Designing a minibinder against a Phocaeicola vulgatus nucleotidyltransferase family protein

How can a small helical protein match a surface that mixes oily, polar and charged groups? That is the problem posed by this site on a nucleotidyltransferase family protein from Phocaeicola vulgatus. Covering hydrophobic side chains is generally favorable, but polar groups that lose their water need new partners. All structures and binding outcomes here come from a structure prediction model, and none is an experimental measurement.

The target sequence, possibly one domain of the protein: ELFSIRIQRTFQLVSTFNTVFLAFHAAQHYARGLALHHLCDWACLLNRYGLHIPEEVTDIRFRNMILAMTRLCNDYLGTSVPVYGGEGLAEEILREIIRPPYTMSVPAKNKWGILVYKTKRMLHTHRACNSVLRISLCKWVGNSILLHLRSPHTIFQTERK

The starting binder, 88 residues long: SGDPHLTPAMLVNTFRFLRRLVRLGEPDAVALIVDQFKDSKNPLMKKLVAAHKDFKASGYKDTDKFVAQLNDLISAAEAALAAEEAAN

In silico complex, binder last:
């Protein structure tokens, strides 16, 4: 009994880690060109552990990311994990994979066009991340300003390093 | 899996989670999580794997030493995170 309880607790702790680890990674990147391999990693997690949303994950937005990823795995990668919700975010994630609204390469040819495109992209990626992770717009904008103060020439670059 | 895209934020979260597990006295979970990264090419993960090897060799008794190593790894990952956020 004690041995079985200890094994189950260990399994739950590792499952909690992997659920949060992969969901956080996907949430950071889906509006920035989330590669299909993040969904494949999620499908592997589901096949190995099933879906175990830890009680400690209480943020509805972050839980919604977990549900959306699971829904996409069911729809496209052959998993069969029952989920309720996540439809809207799943559609957004799929759209970012197939037809992203903004690319890393900036299509504009003049300094004003580059600035406008980067600003719109920054706001889009902030909105996407905030829908999941509650990231402050002021901090997001502040980090972008700090980069350009260090490297002013990057404000008008068409590609991000 | 061999994920070449270990971001600084993922490193911070991983090292902080492991530190919590050590403080809770959960060495089996620590060992299983560290084992997932045994083939990682990330320099901080290589340091984690090496630090865990010494922790295991101590019979999981050198908790203060391992926590200190995790704190150093957290600091390094946080510095990398700050640099990444500045690049965006």

Each variant is made from the working design, meaning the best so far, and compared with it. All edits are in the binder.

What happens with A29W and Q36L, both in the second helix? Binder Ala29 rests against target Leu13, and binder Gln36 hydrogen bonds to target Asn18.

Result: The variant is far less likely to bind, by the model, and is dropped. It has no reliable placement on the target. Tryptophan may be too bulky for the space alanine fills, and leucine cannot make the side-chain hydrogen bond, but the two effects cannot be separated here.

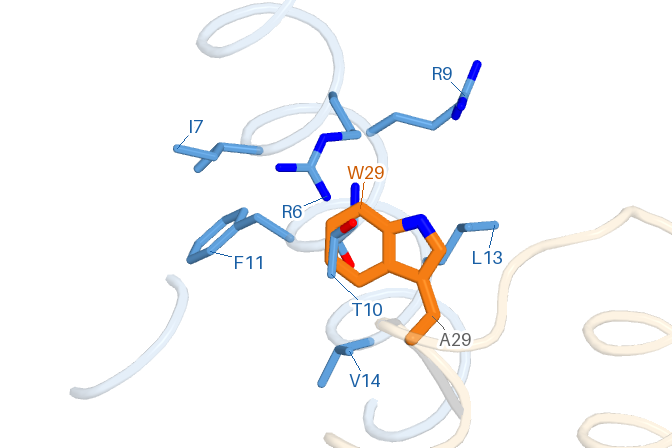
A29W is overlaid on the earlier pose near target Thr10, Leu13 and Val14, with the old side chain gray, the new one orange and target residues blue. These views use one predicted model apiece and draw its polar contacts as dashes; only those that persist from model to model count as bonds in the text.

How do P4M and A9Q affect binding? Binder Pro4, in the opening loop, has no consistent target contact, while Ala9, in the first helix, touches target Phe24.

Result: The pair is expected to enhance affinity, and this becomes the working design. The binder shifts, with Met4 meeting target Phe21 and Leu22 and Gln9 staying against target Phe24. Flexible methionine plausibly covers hydrophobic surface that proline cannot reach, though either edit could contribute.

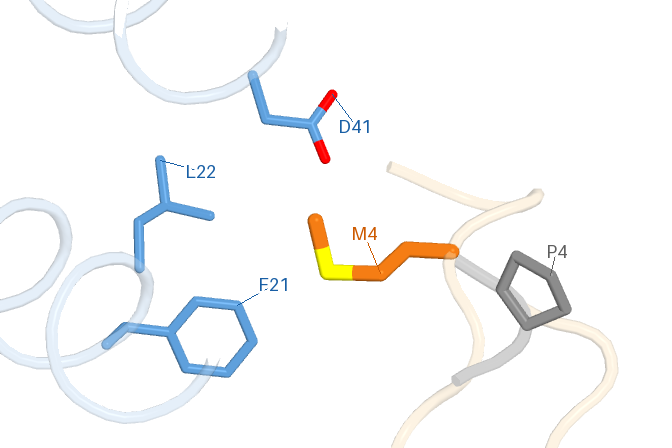
P4M is shown with target Phe21, Leu22 and Asp41.

What follows from G2A and H5Y in the same loop? Binder Gly2 has no lasting contact with the target, and His5 only grazes target His25.

Result: This variant is predicted to bind more tightly, and both edits are carried forward. Binder Tyr5 lies against target Phe21, Leu22, His25, His38 and Asp41, hydrogen bonding to the last, while Ala2 finds no partner. Binder Met4 trades target Phe21 for His37, and binder Thr7 loses its hydrogen bond to target Gln28. Tyrosine's ring and hydroxyl are the likelier source of the gain, although H5Y is not tested alone.

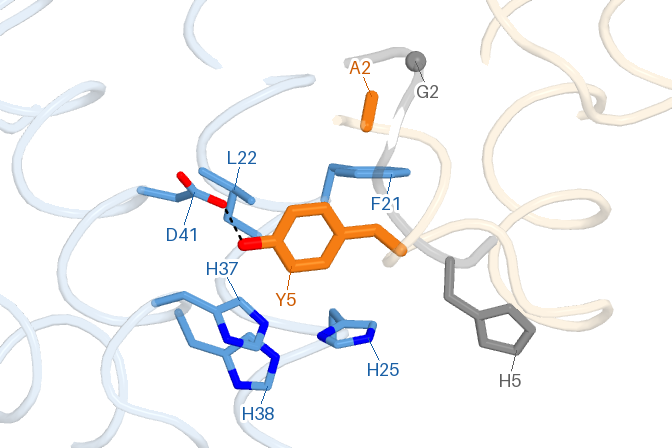
H5Y and G2A are shown with target Phe21, Leu22, His25, His37, His38 and Asp41.

What does M10L do? Binder Met10, in the first helix, sits against target Phe21 and His25.

Result: Weaker binding is predicted, so Met10 stays. Leu10 touches the same target residues plus Phe24, while binder Tyr5 loses target His38. Branched leucine may fit less comfortably than flexible methionine, but the contacts do not clearly explain the loss.

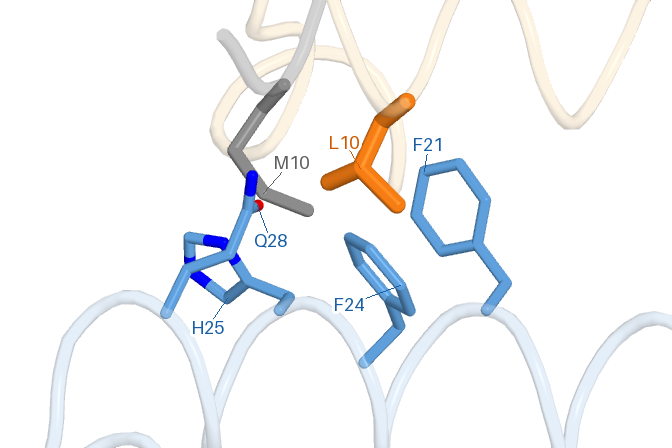
M10L is shown among target Phe21, Phe24, His25 and Gln28.

How does the binder fare with F17M and F37Y? Binder Phe17, in the first helix, touches the target's own Phe17, and binder Phe37, in the second, touches target Phe17 and Phe21.

Result: The edits are expected to reduce affinity greatly, and neither is kept. The model cannot settle on a bound arrangement. Methionine removes a ring from an aromatic cluster and tyrosine brings a polar hydroxyl into it, so either could be responsible.

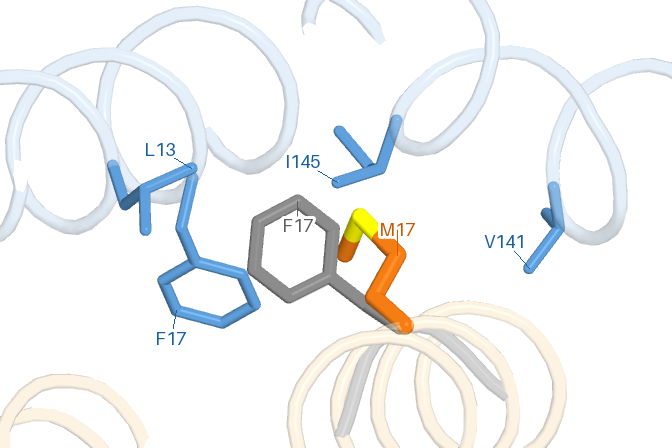
F17M is overlaid on the earlier pose beside target Leu13, Phe17, Val141 and Ile145.

What is the effect of Q36D alone? The amide of binder Gln36 hydrogen bonds to target Asn18.

Result: By the model, binding becomes far less likely, and Gln36 is retained. No dependable pose emerges. Aspartate is shorter and charged, so it may fall short of Asn18 while leaving a charge beside hydrophobic surface. Loss of this hydrogen bond could also have contributed to the earlier Q36L outcome.

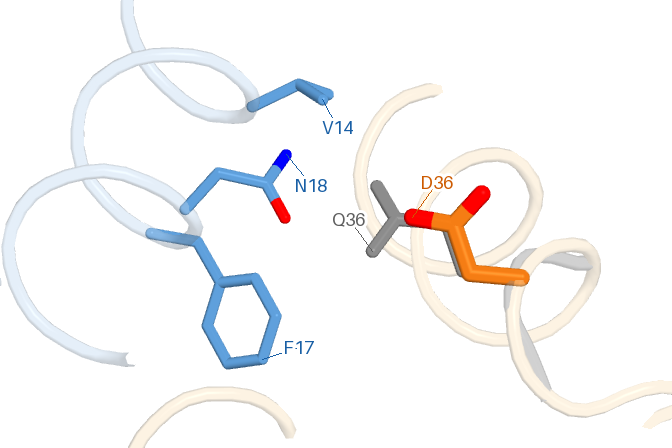
Q36D is overlaid on the earlier pose near target Val14, Phe17 and Asn18.

Does Q9E change the prediction? In the working design, binder Gln9 only brushes target Phe24 and Gln28.

Result: The variant is predicted to bind more weakly and is set aside. The pose shifts, binder Glu9 and Met10 both meet target Phe24, and binder Tyr5 loses target His38. A negative charge may be harder to accommodate against that ring than neutral alanine or glutamine.

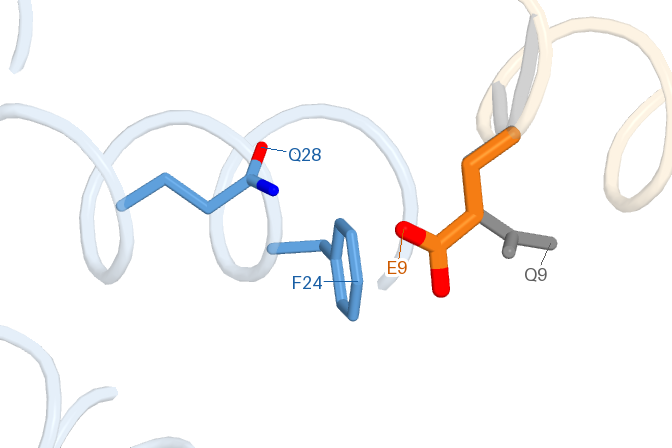
Q9E is shown with target Phe24 and Gln28.

What comes of N13F? Binder Asn13, in the first helix, makes only glancing contact with target Phe24.

Result: Tighter binding is predicted, and N13F joins the working design. The new ring nestles among target Phe17, Val20, Phe21, Phe24, Pro54, Glu56 and Val57, probably filling a largely hydrophobic hollow that small, polar asparagine leaves open. The binder also shifts. Its Met10 gains target Phe24, its Arg16 reaches target Glu56, and its Met4 leaves target His37. Binder Tyr5 leaves target Phe21 and Leu22 and makes a backbone hydrogen bond to target Gln28.

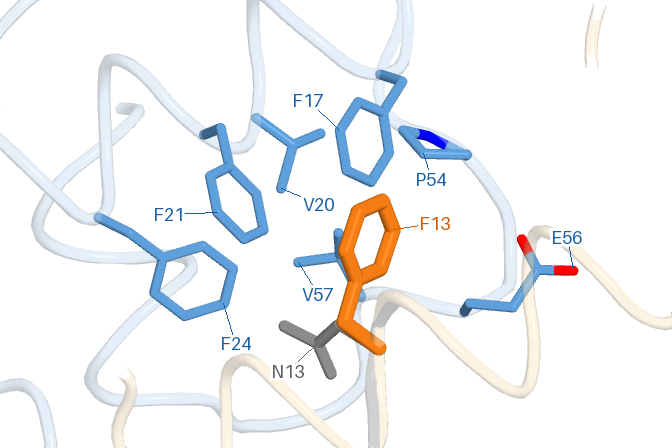
N13F is shown among target Phe17, Val20, Phe21, Phe24, Pro54, Glu56 and Val57.

Where do F17I and E85L lead? Binder Phe17 now touches target Thr16, Phe17, Pro54 and Glu56, while binder Glu85, in the fourth helix, skims target Arg134.

Result: Reduced affinity is expected, and the working design stands. Binder Leu85 settles against target Arg134, but Ile17 keeps only target Pro54 and Glu56. Binder Leu6 and Phe13 also lose target Phe21 and Phe17, respectively, and the opening loop rearranges. Isoleucine may be too small to span the surface that the ring covers, though E85L could play a part.

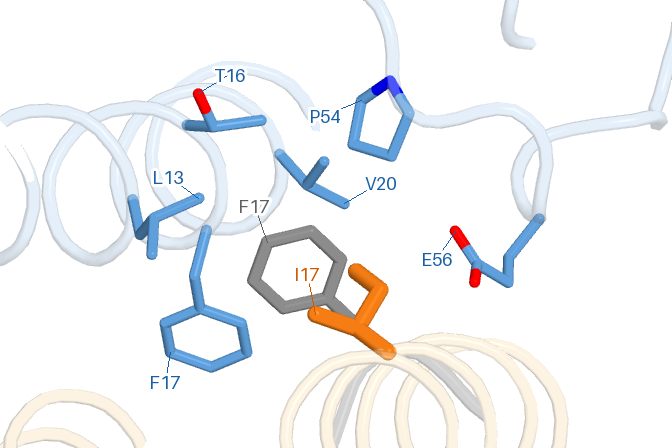
F17I is shown with target Thr16, Phe17, Pro54 and Glu56.

What about D39H and H52Y? Neither binder Asp39, in a loop, nor His52, in the third helix, has a regular partner on the target.

Result: Predicted binding is essentially unchanged, and the edits are not adopted. Neither new side chain engages the target, which probably explains the indifference. Elsewhere, binder Glu84 gains contact with target Ser136, and binder Asn88 loses its hydrogen bond to target Asn130.

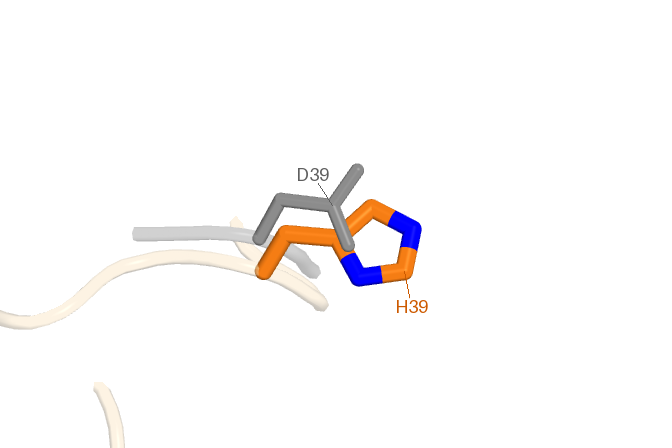
D39H is shown with no target residue near enough to draw.

How does the model respond to F17P and D28N? Binder Phe17 lies against target Thr16, Phe17, Pro54 and Glu56, and binder Asp28, in the second helix, scarcely reaches target Thr10.

Result: Much weaker binding is predicted, so both are discarded. In a shifted pose, Asn28 meets target Thr10, but Pro17 retains only target Phe17, and binder Leu6 and Phe13 again lose aromatic partners. Proline is the likelier cause, since it both removes the aromatic ring and tends to disrupt a helix, but it is not tested separately.

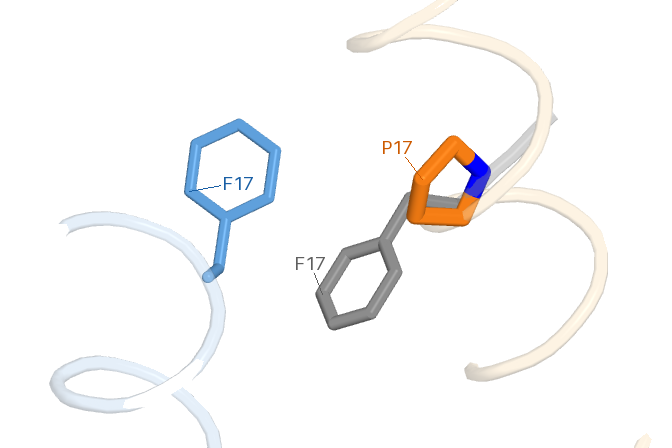
F17P in the binder is shown beside target Phe17.

What do Y5G and R16K bring? Binder Tyr5 now touches target Ile135, Lys139 and Asn143, besides its backbone hydrogen bond to target Gln28. Binder Arg16 leans on target Glu56.

Result: The variant is about as likely to bind, by the model, and the working design stays. Gly5 preserves the backbone bond, Lys16 still touches target Glu56, and binder Met4 gains target Trp140, while binder Asn88 loses its bond to target Asn130. The tyrosine ring appears dispensable in this pose, unless the other changes offset its loss.

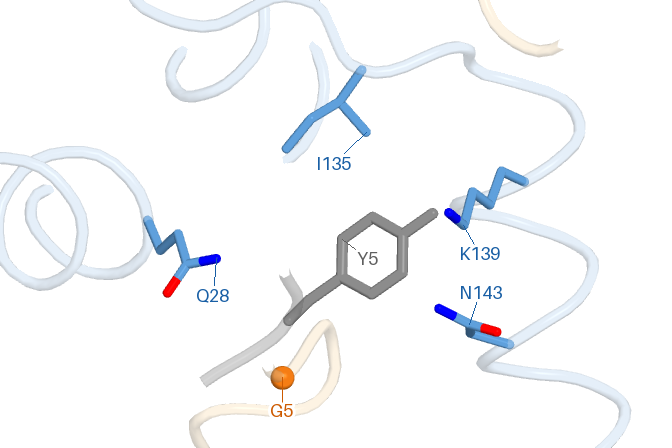
Y5G is shown with target Gln28, Ile135, Lys139 and Asn143.

How do the neighboring edits R16Y and F17L turn out? Both original binder residues touch target Glu56, and binder Phe17 also meets target Thr16, Phe17 and Pro54.

Result: Together they are expected to reduce affinity and are left behind. Tyr16 keeps target Glu56, but Leu17 loses target Thr16 and Pro54, and binder Leu6, Phe13 and Phe37 all lose target Phe21. A smaller side chain at position 17 may loosen the cluster, and removing a positive charge beside Glu56 may add to the cost.

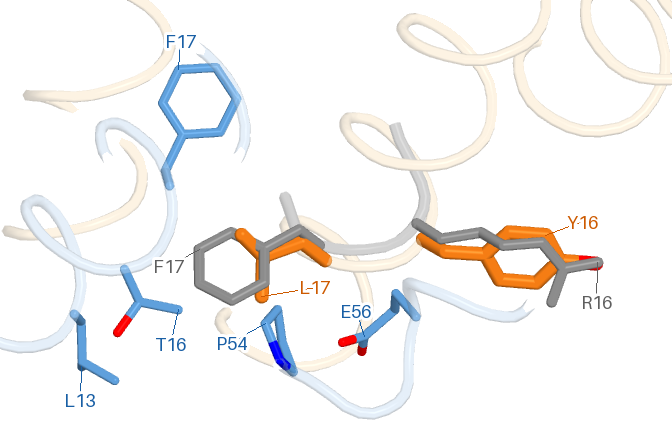
F17L and R16Y are shown with target Leu13, Thr16, Phe17, Pro54 and Glu56.

What difference does R20H make? Binder Arg20, in the first helix, forms salt bridges with target Glu55 and Glu56.

Result: The variant is predicted to bind far more weakly, so Arg20 remains. His20 makes no sustained contact, the pose shifts, and binder Phe13 loses target Phe24 and Pro54. Histidine is shorter and mostly uncharged, which suggests that arginine's reach and charge hold this helix against the acidic loop.

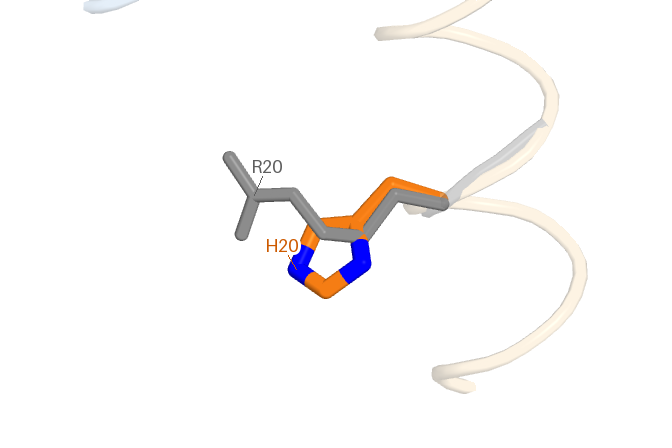
R20H is shown with no target residue within drawing distance.

What happens with E26M and N88G, both in loops? Binder Glu26 touches target Leu13 and forms a salt bridge with target Arg9, while binder Asn88 hydrogen bonds to target Asn130.

Result: A large drop in affinity is expected, and neither edit is kept. The binder adopts a different pose, with Met26 just grazing target Ile98 and Gly88 unengaged. The lost salt bridge is the more probable cause, because other variants lose the Asn88 bond with little predicted effect, although neither edit is isolated.

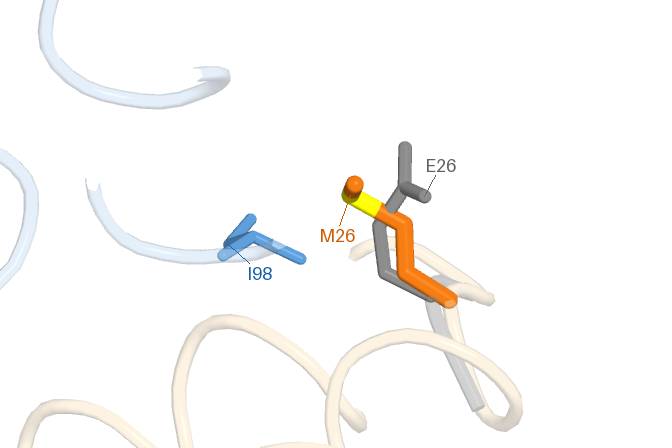
E26M is shown with target Ile98.

The best design overall carries G2A, P4M, H5Y, A9Q and N13F. By the model, it is far more likely to bind than the starting binder, and its interface is predicted with confidence.

Its sequence: SADMYLTPQMLVFTFRFLRRLVRLGEPDAVALIVDQFKDSKNPLMKKLVAAHKDFKASGYKDTDKFVAQLNDLISAAEAALAAEEAAN

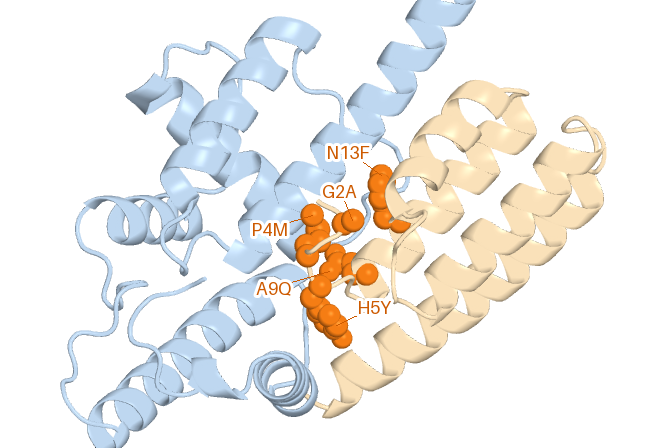
The whole final complex is shown with the target pale blue, the binder pale orange and side chains that differ from the start as orange spheres.

The predictions favor an aromatic core over target Phe17, Val20, Phe21 and Phe24. Binder Phe13 has the clearest support, as it improves predicted binding on its own. Phenylalanine also appears preferred at binder positions 17 and 37, though their replacements all come with a second edit, and methionine is preferred to leucine at position 10. In the binder's opening loop, hydrophobic Met4 probably helps, while position 5 can bond through its backbone without a ring.

Around that core, the predictions favor long, matched polar side chains: binder Arg20 for target Glu55 and Glu56, binder Gln36 for target Asn18, and probably binder Glu26 for target Arg9. They argue against shortening or neutralizing Arg20 and against acidic residues at binder positions 9 and 36. More tentatively, they disfavor a bulky residue at position 29 and proline within the first helix.